# Tuning a nanobody against a DUF4224 protein

The target is a DUF4224 domain-containing protein from Oxalobacteraceae.

Target sequence: MSDLALSDQEVIDLTHYRRAAEQLRVLKEMGVPATRLHDNTVRVLRMHLIHPATMPAAPAPVRKSARK

Starting nanobody, numbered sequentially along the chain: QVQLVESGGGLVQAGGSLRLACIASGRTSSINIMAWFRQAPGKEREFVAAIFPSEGSTYYGESVKGRFTISRDNAKNTVYLQMNRLKPEDTAVYFCAALVFDIDSGGKPQRYTFWGQGTQVTVSS

Predicted structure:
């Protein structure tokens, strides 16, 4: 079922960090749901990278020129 | 700054095949995920397939799994969608998307999505 969640290497490549605490910080700042597992790896579901707008109340990652 | 151009759409009989291509240009080294979405008239845009950079891992929407294959040619900055055993319900405008995760910009981590113009796929019964 590796097609449901990112591999550990993919999480490193995405976040540019090897340490779980930093990975979680970066993912949280981008509004990507993530869970630290007890083996100290970080689980990220592929669906949450593709459909961030379907998550409740996460910070919006979409950049736009918001001027009044 | 990523530009995406789709091609390969058209009219095909049910059961047939099409191959879509998406050519990326601009700051292509910053792209983390390439994906295909589709939108039928009166419906919301639906995820189809994605390909991830490091291991080339793929992820598919449930309705296309087993029939569609996403692949990448890094030398050409091109992503393909091979669509087999097409059904009338696959009729839609297909959009290529590039997802960029901006980690190292000195500010807060951000993500961006760039879209192509879309290519029409019509499957006749």
């Amino acid at each position: 079922m590796s097609d449901l969640a990112l591999s550990d290497q993919e999480v490193i490549d995405l976040t540019h960090y090897r340490r779980a605490a930093e990975q979680l910080r970066v993912l949280k700042e981008m509004g990507v749901p993530a869970t630290r597992l007890h083996d100290n790896t970080v689980r990220v579901l592929r669906m949450h990278l593709i459909h961030p707008a379907t998550m409740p109340a996460a910070p919006a990652p979409v950049r736009k020129s918001a001027r009044k | 700054q990523v530009q995406l151009v789709e091609s390969g759409g058209g009219l095909v009989q049910a059961g047939g095949s099409l191959r879509l291509a998406c050519i990326a240009s601009g700051r292509t080294s910053s792209i983390n995920i390439m994906a295909w979405f589709r939108q039928a008239p009166g419906k919301e845009r639906e995820f189809v397939a994605a390909i991830f950079p490091s291991e080339g891992s793929t992820y598919y929407g449930e309705s296309v799994k087993g029939r569609f294959t996403i692949s990448r040619d890094n030398a050409k900055n091109t992503v393909y969608l091979q669509m087999n055993r097409l059904k009338p319900e696959d009729t839609a405008v297909y959009f290529c998307a590039a997802l960029v995760f901006d980690i190292d910009s000195g500010g807060k981590p951000q993500r961006y999505t760039f879209w192509g113009q879309g290519t029409q796929v019509t499957v006749s019964s």

All structures and binding outcomes here come from a prediction model, and none is measured experimentally.

## 1. Phe52→Glu + Lys108→Tyr + Pro109→Asn

This mutant comes out far behind in the prediction, so the starting design remains the parent sequence. The binder's Phe52 (CDR2) normally rests against target Leu6 and Arg46, and Pro109 (CDR3) against target Val26, Glu29 and Met30. Lys108 only grazes target Glu29. The mutant cannot be placed reliably, perhaps because polar groups replace two nonpolar contact surfaces.

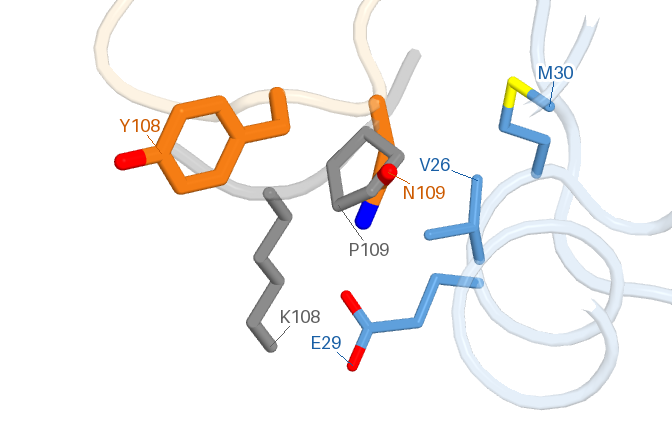
Pro109→Asn and Lys108→Tyr, overlaid on the parent pose near target Val26, Glu29 and Met30, with old side chains gray, new ones orange and target residues blue. Only one of the repeated predictions is pictured each time, with dashes for its possible hydrogen bonds; the text goes by what most predictions agree on, which may be fewer bonds.

## 2. Ile33→Gly + Leu99→Asn + Ile103→Leu

Predicted binding is sharply reduced. In the parent sequence, Ile33 (CDR1) meets target Leu49, Leu99 brushes target Leu49 and Ile50, and Ile103 covers target Thr15, His16 and Met30. No convincing binding arrangement emerges. Glycine and asparagine may strip too much hydrophobic cover from around target Leu49.

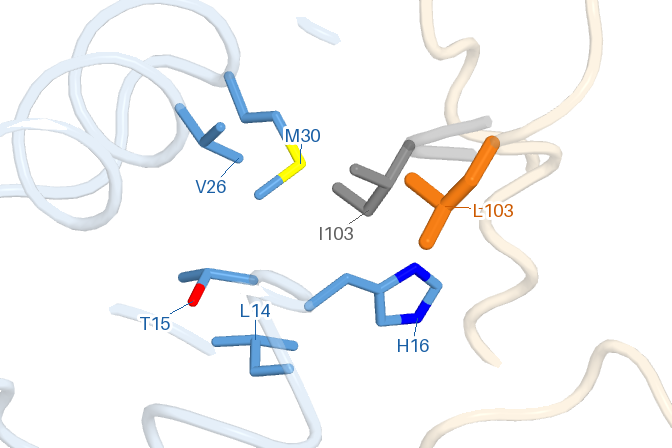
Ile103→Leu, overlaid on the parent pose near target Thr15, His16 and Met30.

## 3. Ser57→Leu + Phe101→Tyr + Pro109→Asp

These swaps are expected to reduce affinity greatly, and the mutant's position is uncertain. Leucine cannot keep the hydrogen bond from binder Ser57 to target Glu10. Tyrosine adds a hydroxyl where Phe101 nestles among target Leu14, Met30 and Leu49, while aspartate brings negative charge toward target Glu29. Any of these could hurt.

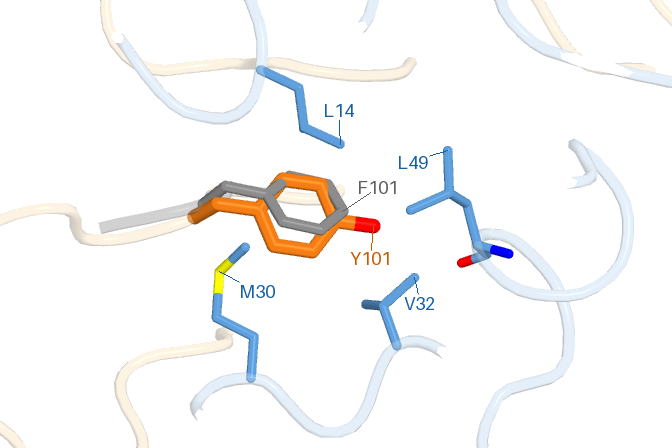
Phe101→Tyr, overlaid on the parent pose among target Leu14, Met30 and Leu49.

## 4. Ser54→Arg + Lys108→Arg + Arg111→Phe

The prediction puts this mutant far behind, with no dependable pose. The binder's Ser54 originally hydrogen-bonds to target Asp13. Its Arg111 lies against target Pro52 and bonds to the backbone of target Met30 and Gly31, which a phenyl ring cannot do.

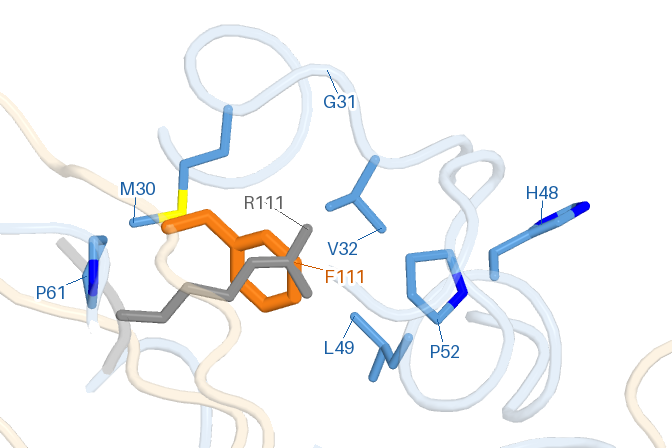
Arg111→Phe near target Met30, Gly31 and Pro52.

## 5. Ser54→Arg

Alone, this swap also reduces predicted binding, though less severely. Arginine trades the serine's hydrogen bond for a salt bridge and packing with target Asp13. Elsewhere, binder Glu55 presses against the like-charged target Glu10, and binder Tyr59 loses target Met47. The long side chain may disturb CDR2 more than its charge pairing repays.

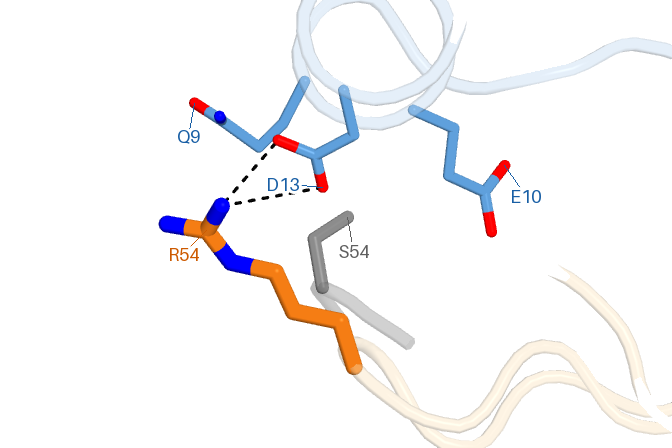
Ser54→Arg beside target Glu10 and Asp13.

## 6. Ser57→Asp + Tyr59→His + Tyr112→Asp

This combination falls behind in the prediction and lacks a trustworthy pose. Aspartate at binder position 57 could repel target Glu10, the serine's former partner. Histidine offers less surface than Tyr59 lays against target Arg46 and Met47. Binder Tyr112 has no stable contact to lose.

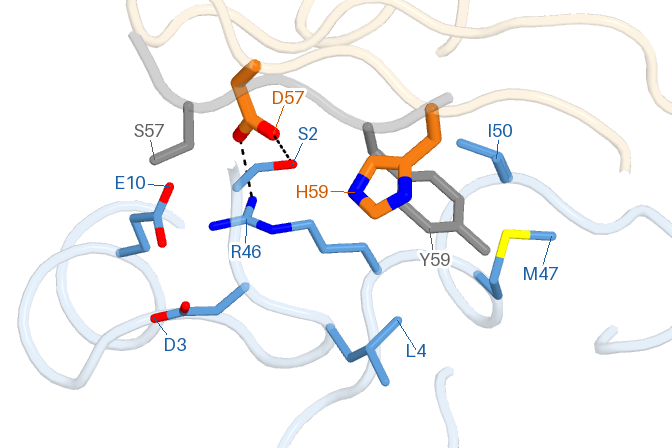
Tyr59→His and Ser57→Asp near target Glu10, Arg46 and Met47.

## 7. Glu55→Leu + Ser57→Gln + Tyr112→Asp

Affinity is expected to drop, and the binding mode is again unresolved. Leucine removes the charge conflict between binder Glu55 and target Glu10, but also forfeits a hydrogen bond to target Ser7. Glutamine may be too long to reproduce the bond from binder Ser57 to target Glu10.

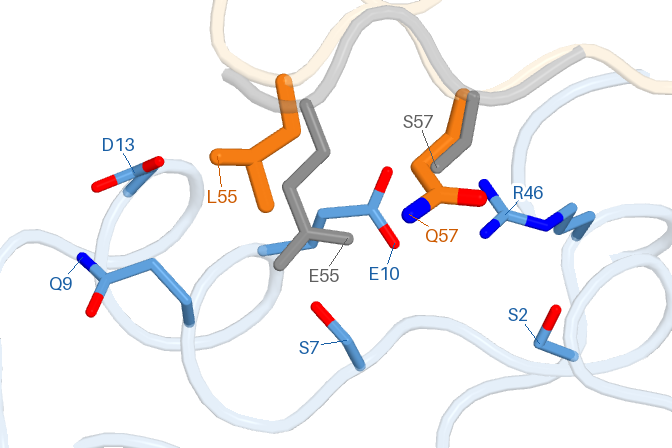
Ser57→Gln and Glu55→Leu, overlaid on the parent pose near target Ser7 and Glu10.

## 8. Phe52→Tyr + Glu55→Met + Arg111→His

Predicted binding falls steeply, with no clear placement on the target. Tyrosine adds a polar tip to the ring beside target Leu6, methionine gives up glutamate's bond to target Ser7, and histidine probably lacks arginine's reach to the target backbone. Their separate effects remain unknown.

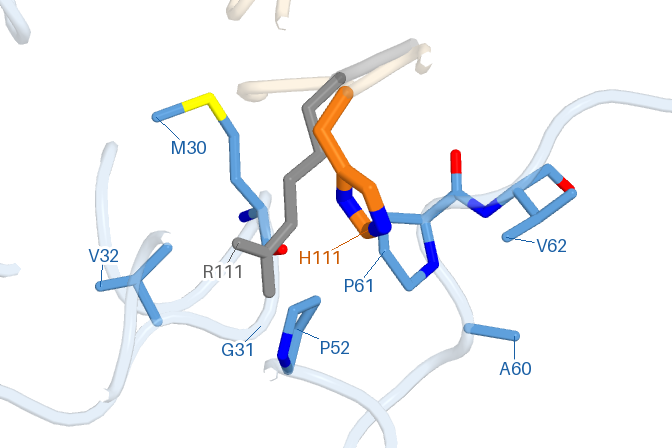
Arg111→His, overlaid on the parent pose near target Met30, Gly31 and Pro52.

## 9. Ser54→Gly + Ile103→Pro + Tyr112→Ala

This mutant comes out ahead in the prediction and becomes the parent sequence. Glycine loses the bond to target Asp13, proline keeps target Thr15 and His16 but releases Met30, and binder position 112 still has no lasting contact. The nanobody shifts, bringing its Leu99 against target Ile50. The local losses do not explain the gain, so altered loop shape may matter.

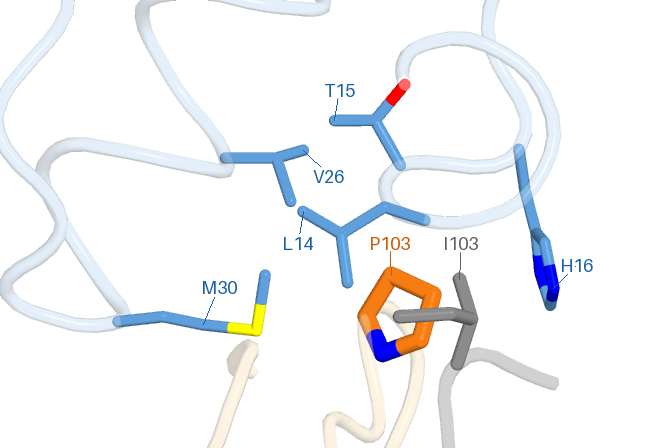
Ile103→Pro near target Thr15, His16 and Met30.

## 10. Pro53→Phe + Pro103→Ile + Ala112→Tyr

These swaps, two of them reversions, are expected to enhance affinity, and all three carry forward. Binder Ile103 regains target Met30. Pro53 only skimmed target Glu10, and neither Phe53 nor Tyr112 holds a steady contact. As the pose moves again, binder Asn32 meets target Leu14, framework Phe37 reaches target Met55, and binder Glu55 bonds to target Ser7. Binder Leu99 leaves target Ile50.

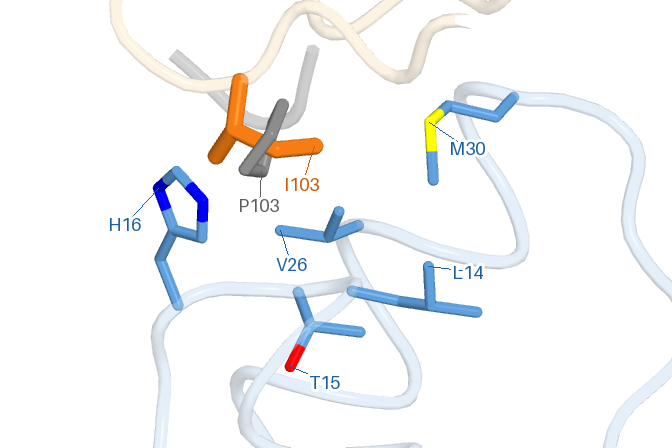
Pro103→Ile near target Thr15, His16 and Met30.

## 11. Asn32→Ala + Glu55→Thr + Leu99→Met

Against the new parent sequence, predicted binding is much reduced. Alanine nearly loses Asn32's contact with target Leu14. Threonine still touches target Glu10, now without repulsion, but drops the bond to target Ser7. Methionine keeps Leu99's contact with target Met55 and adds Ile50, apparently too little compensation.

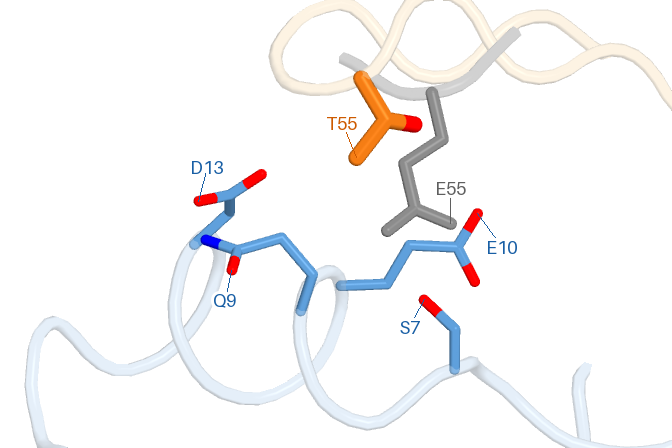
Glu55→Thr beside target Ser7 and Glu10.

## 12. Ser57→Ala + Asp104→His + Pro109→Ile

The mutant lands far behind in the prediction, without a credible pose. The swaps remove side chains that hydrogen-bond to target Glu10 and His16, respectively, and the proline lying against target Val26, Glu29 and Met30. Isoleucine is nonpolar too, but lacks the backbone ring that may hold CDR3 in shape.

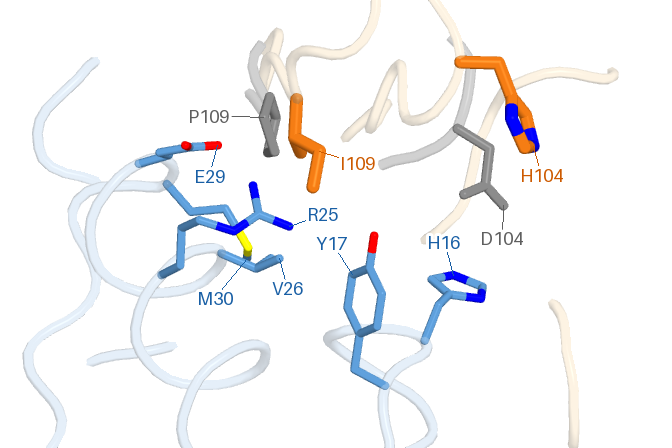
Pro109→Ile and Asp104→His near target His16, Val26, Glu29 and Met30.

## 13. Gly54→Ser

Restoring serine improves predicted binding, giving a new parent sequence. Where glycine makes no stable contact, serine fits against target Glu10 and Asp13 and hydrogen-bonds to Asp13. Having outperformed both glycine and arginine in single swaps, a small hydrogen-bond donor appears well suited to this acidic stretch of helix.

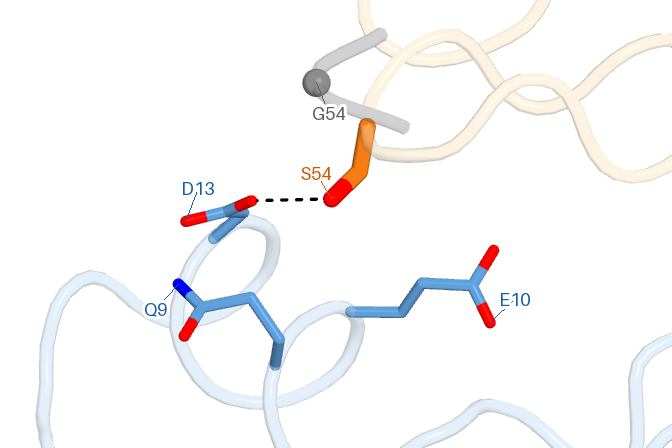
Gly54→Ser beside target Glu10 and Asp13.

## 14. Ser30→Thr + Ser54→Ala + Tyr59→Leu

A reduction in affinity is expected. Alanine loses the bond to target Asp13 and only grazes Glu10. Leucine keeps Tyr59's contacts with target Arg46 and Met47 but misses Ile50, which binder Ala50 now touches. Binder position 30 stays uninvolved, so the CDR2 losses are the likelier cause.

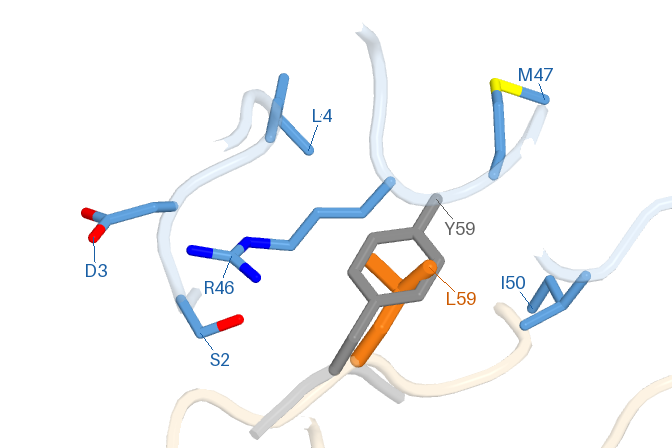
Tyr59→Leu near target Arg46, Met47 and Ile50.

## 15. Ile33→Val + Phe101→Ser + Tyr112→Ile

Predicted binding is heavily reduced. Valine lets go of target Leu49, and serine exchanges Phe101's packing on target Leu14, Met30 and Leu49 for a bond to the Leu14 backbone. Binder position 112 remains unengaged. The pose shifts and binder Pro109 loses target Met30. New contacts, including binder Leu99 with target Leu49, seem unable to replace the lost hydrophobic packing.

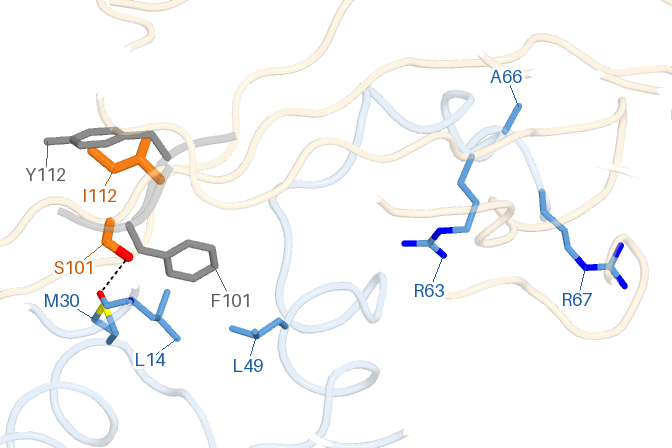
Phe101→Ser and Tyr112→Ile, with target Leu14, Met30 and Leu49.

## 16. Phe52→Tyr

This single swap puts the mutant far behind in the prediction and leaves its pose undetermined. Only a hydroxyl is added to the ring that rests on target Leu6 and Arg46, suggesting a site with little tolerance for extra length or polarity. It may also account for much of mutant 8's decline.

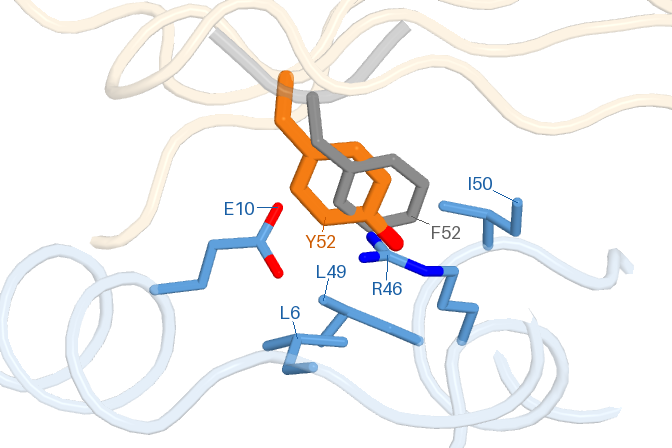
Phe52→Tyr near target Leu6 and Arg46.

## 17. Arg27→Gly

Predicted binding is essentially unchanged, and the parent sequence is kept. Neither residue at this CDR1 position engages the target consistently, so the arginine appears dispensable.

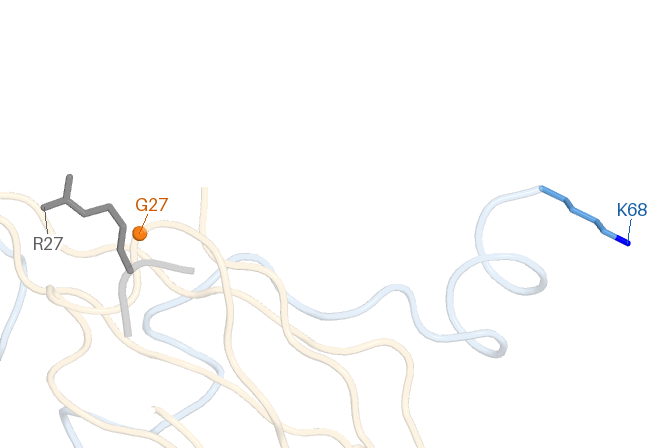
Arg27→Gly, shown with target Lys68.

## 18. Asp104→Asn + Gln110→Tyr + Phe114→Gln

These CDR3 swaps are expected to reduce affinity substantially. Before and after, binder position 110 just brushes target Met30, while 104 and 114 have no persistent contact. The visible changes lie in CDR2: Ser54 switches its bond from target Asp13 to Glu10, Tyr59 loses target Met47, and Ala50 and Phe52 gain target Ile50. An indirect effect is plausible, but the contacts do not explain its size.

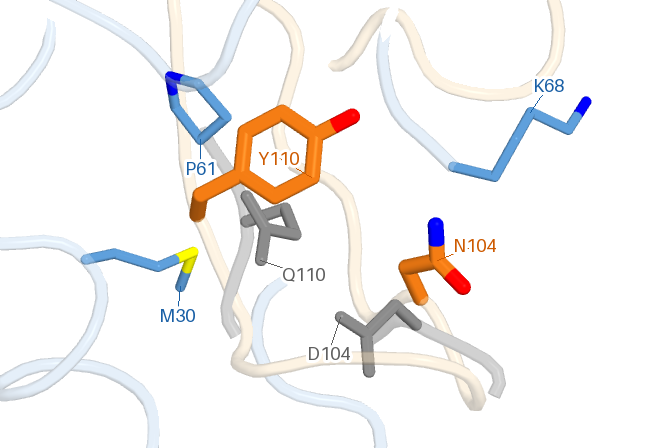
Gln110→Tyr and Asp104→Asn, with target Met30, Pro61 and Lys68.

## What the predictions favor

Mutant 13 is the best design: QVQLVESGGGLVQAGGSLRLACIASGRTSSINIMAWFRQAPGKEREFVAAIFFSEGSTYYGESVKGRFTISRDNAKNTVYLQMNRLKPEDTAVYFCAALVFDIDSGGKPQRYTFWGQGTQVTVSS

It comes out far ahead of the start in the prediction, with a moderately confident interface. After the reversions, its only difference is Pro53→Phe. Since Phe53 has no steady target contact, it may act by reshaping CDR2.

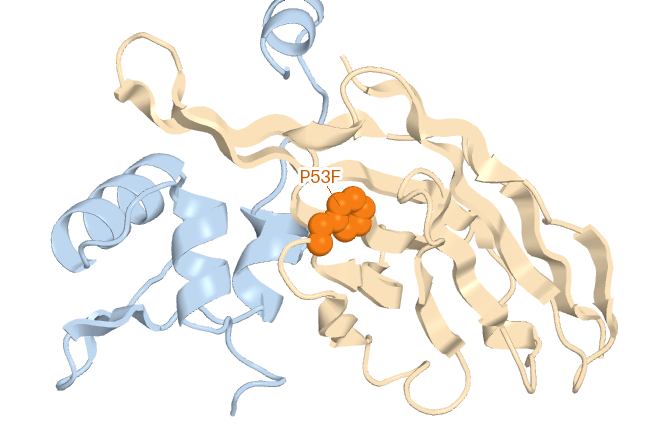
The final complex, with the target pale blue, the binder pale orange and the Pro53→Phe side chain as orange spheres.

The predictions favor broad nonpolar coverage. Binder Ile33 and Phe101 cover target Leu49, with Phe101 also reaching Leu14 and Met30. Binder Pro109 sits on target Val26, Glu29 and Met30, and Ile103 on target His16. Aromatic Phe52 and Tyr59 flank target Arg46, while framework Phe37, Phe47 and Trp115 cover the target's stretch from Ile50 to Met55.

Around that packing, the favored design uses hydrogen bonds: binder Ser54 to target Asp13, Glu55 to target Ser7, Ser57 now to target Arg46, and Arg111 to the backbone of target Met30 and Leu49.

Single swaps argue for phenylalanine at binder positions 52 and 53 and serine at 54, and against tyrosine at 52 or arginine at 54. Combined swaps suggest, less firmly, that it is best to avoid shrinking or adding polarity to the hydrophobic contacts, or replacing the binder's Glu55, Ser57, Pro109 or Arg111.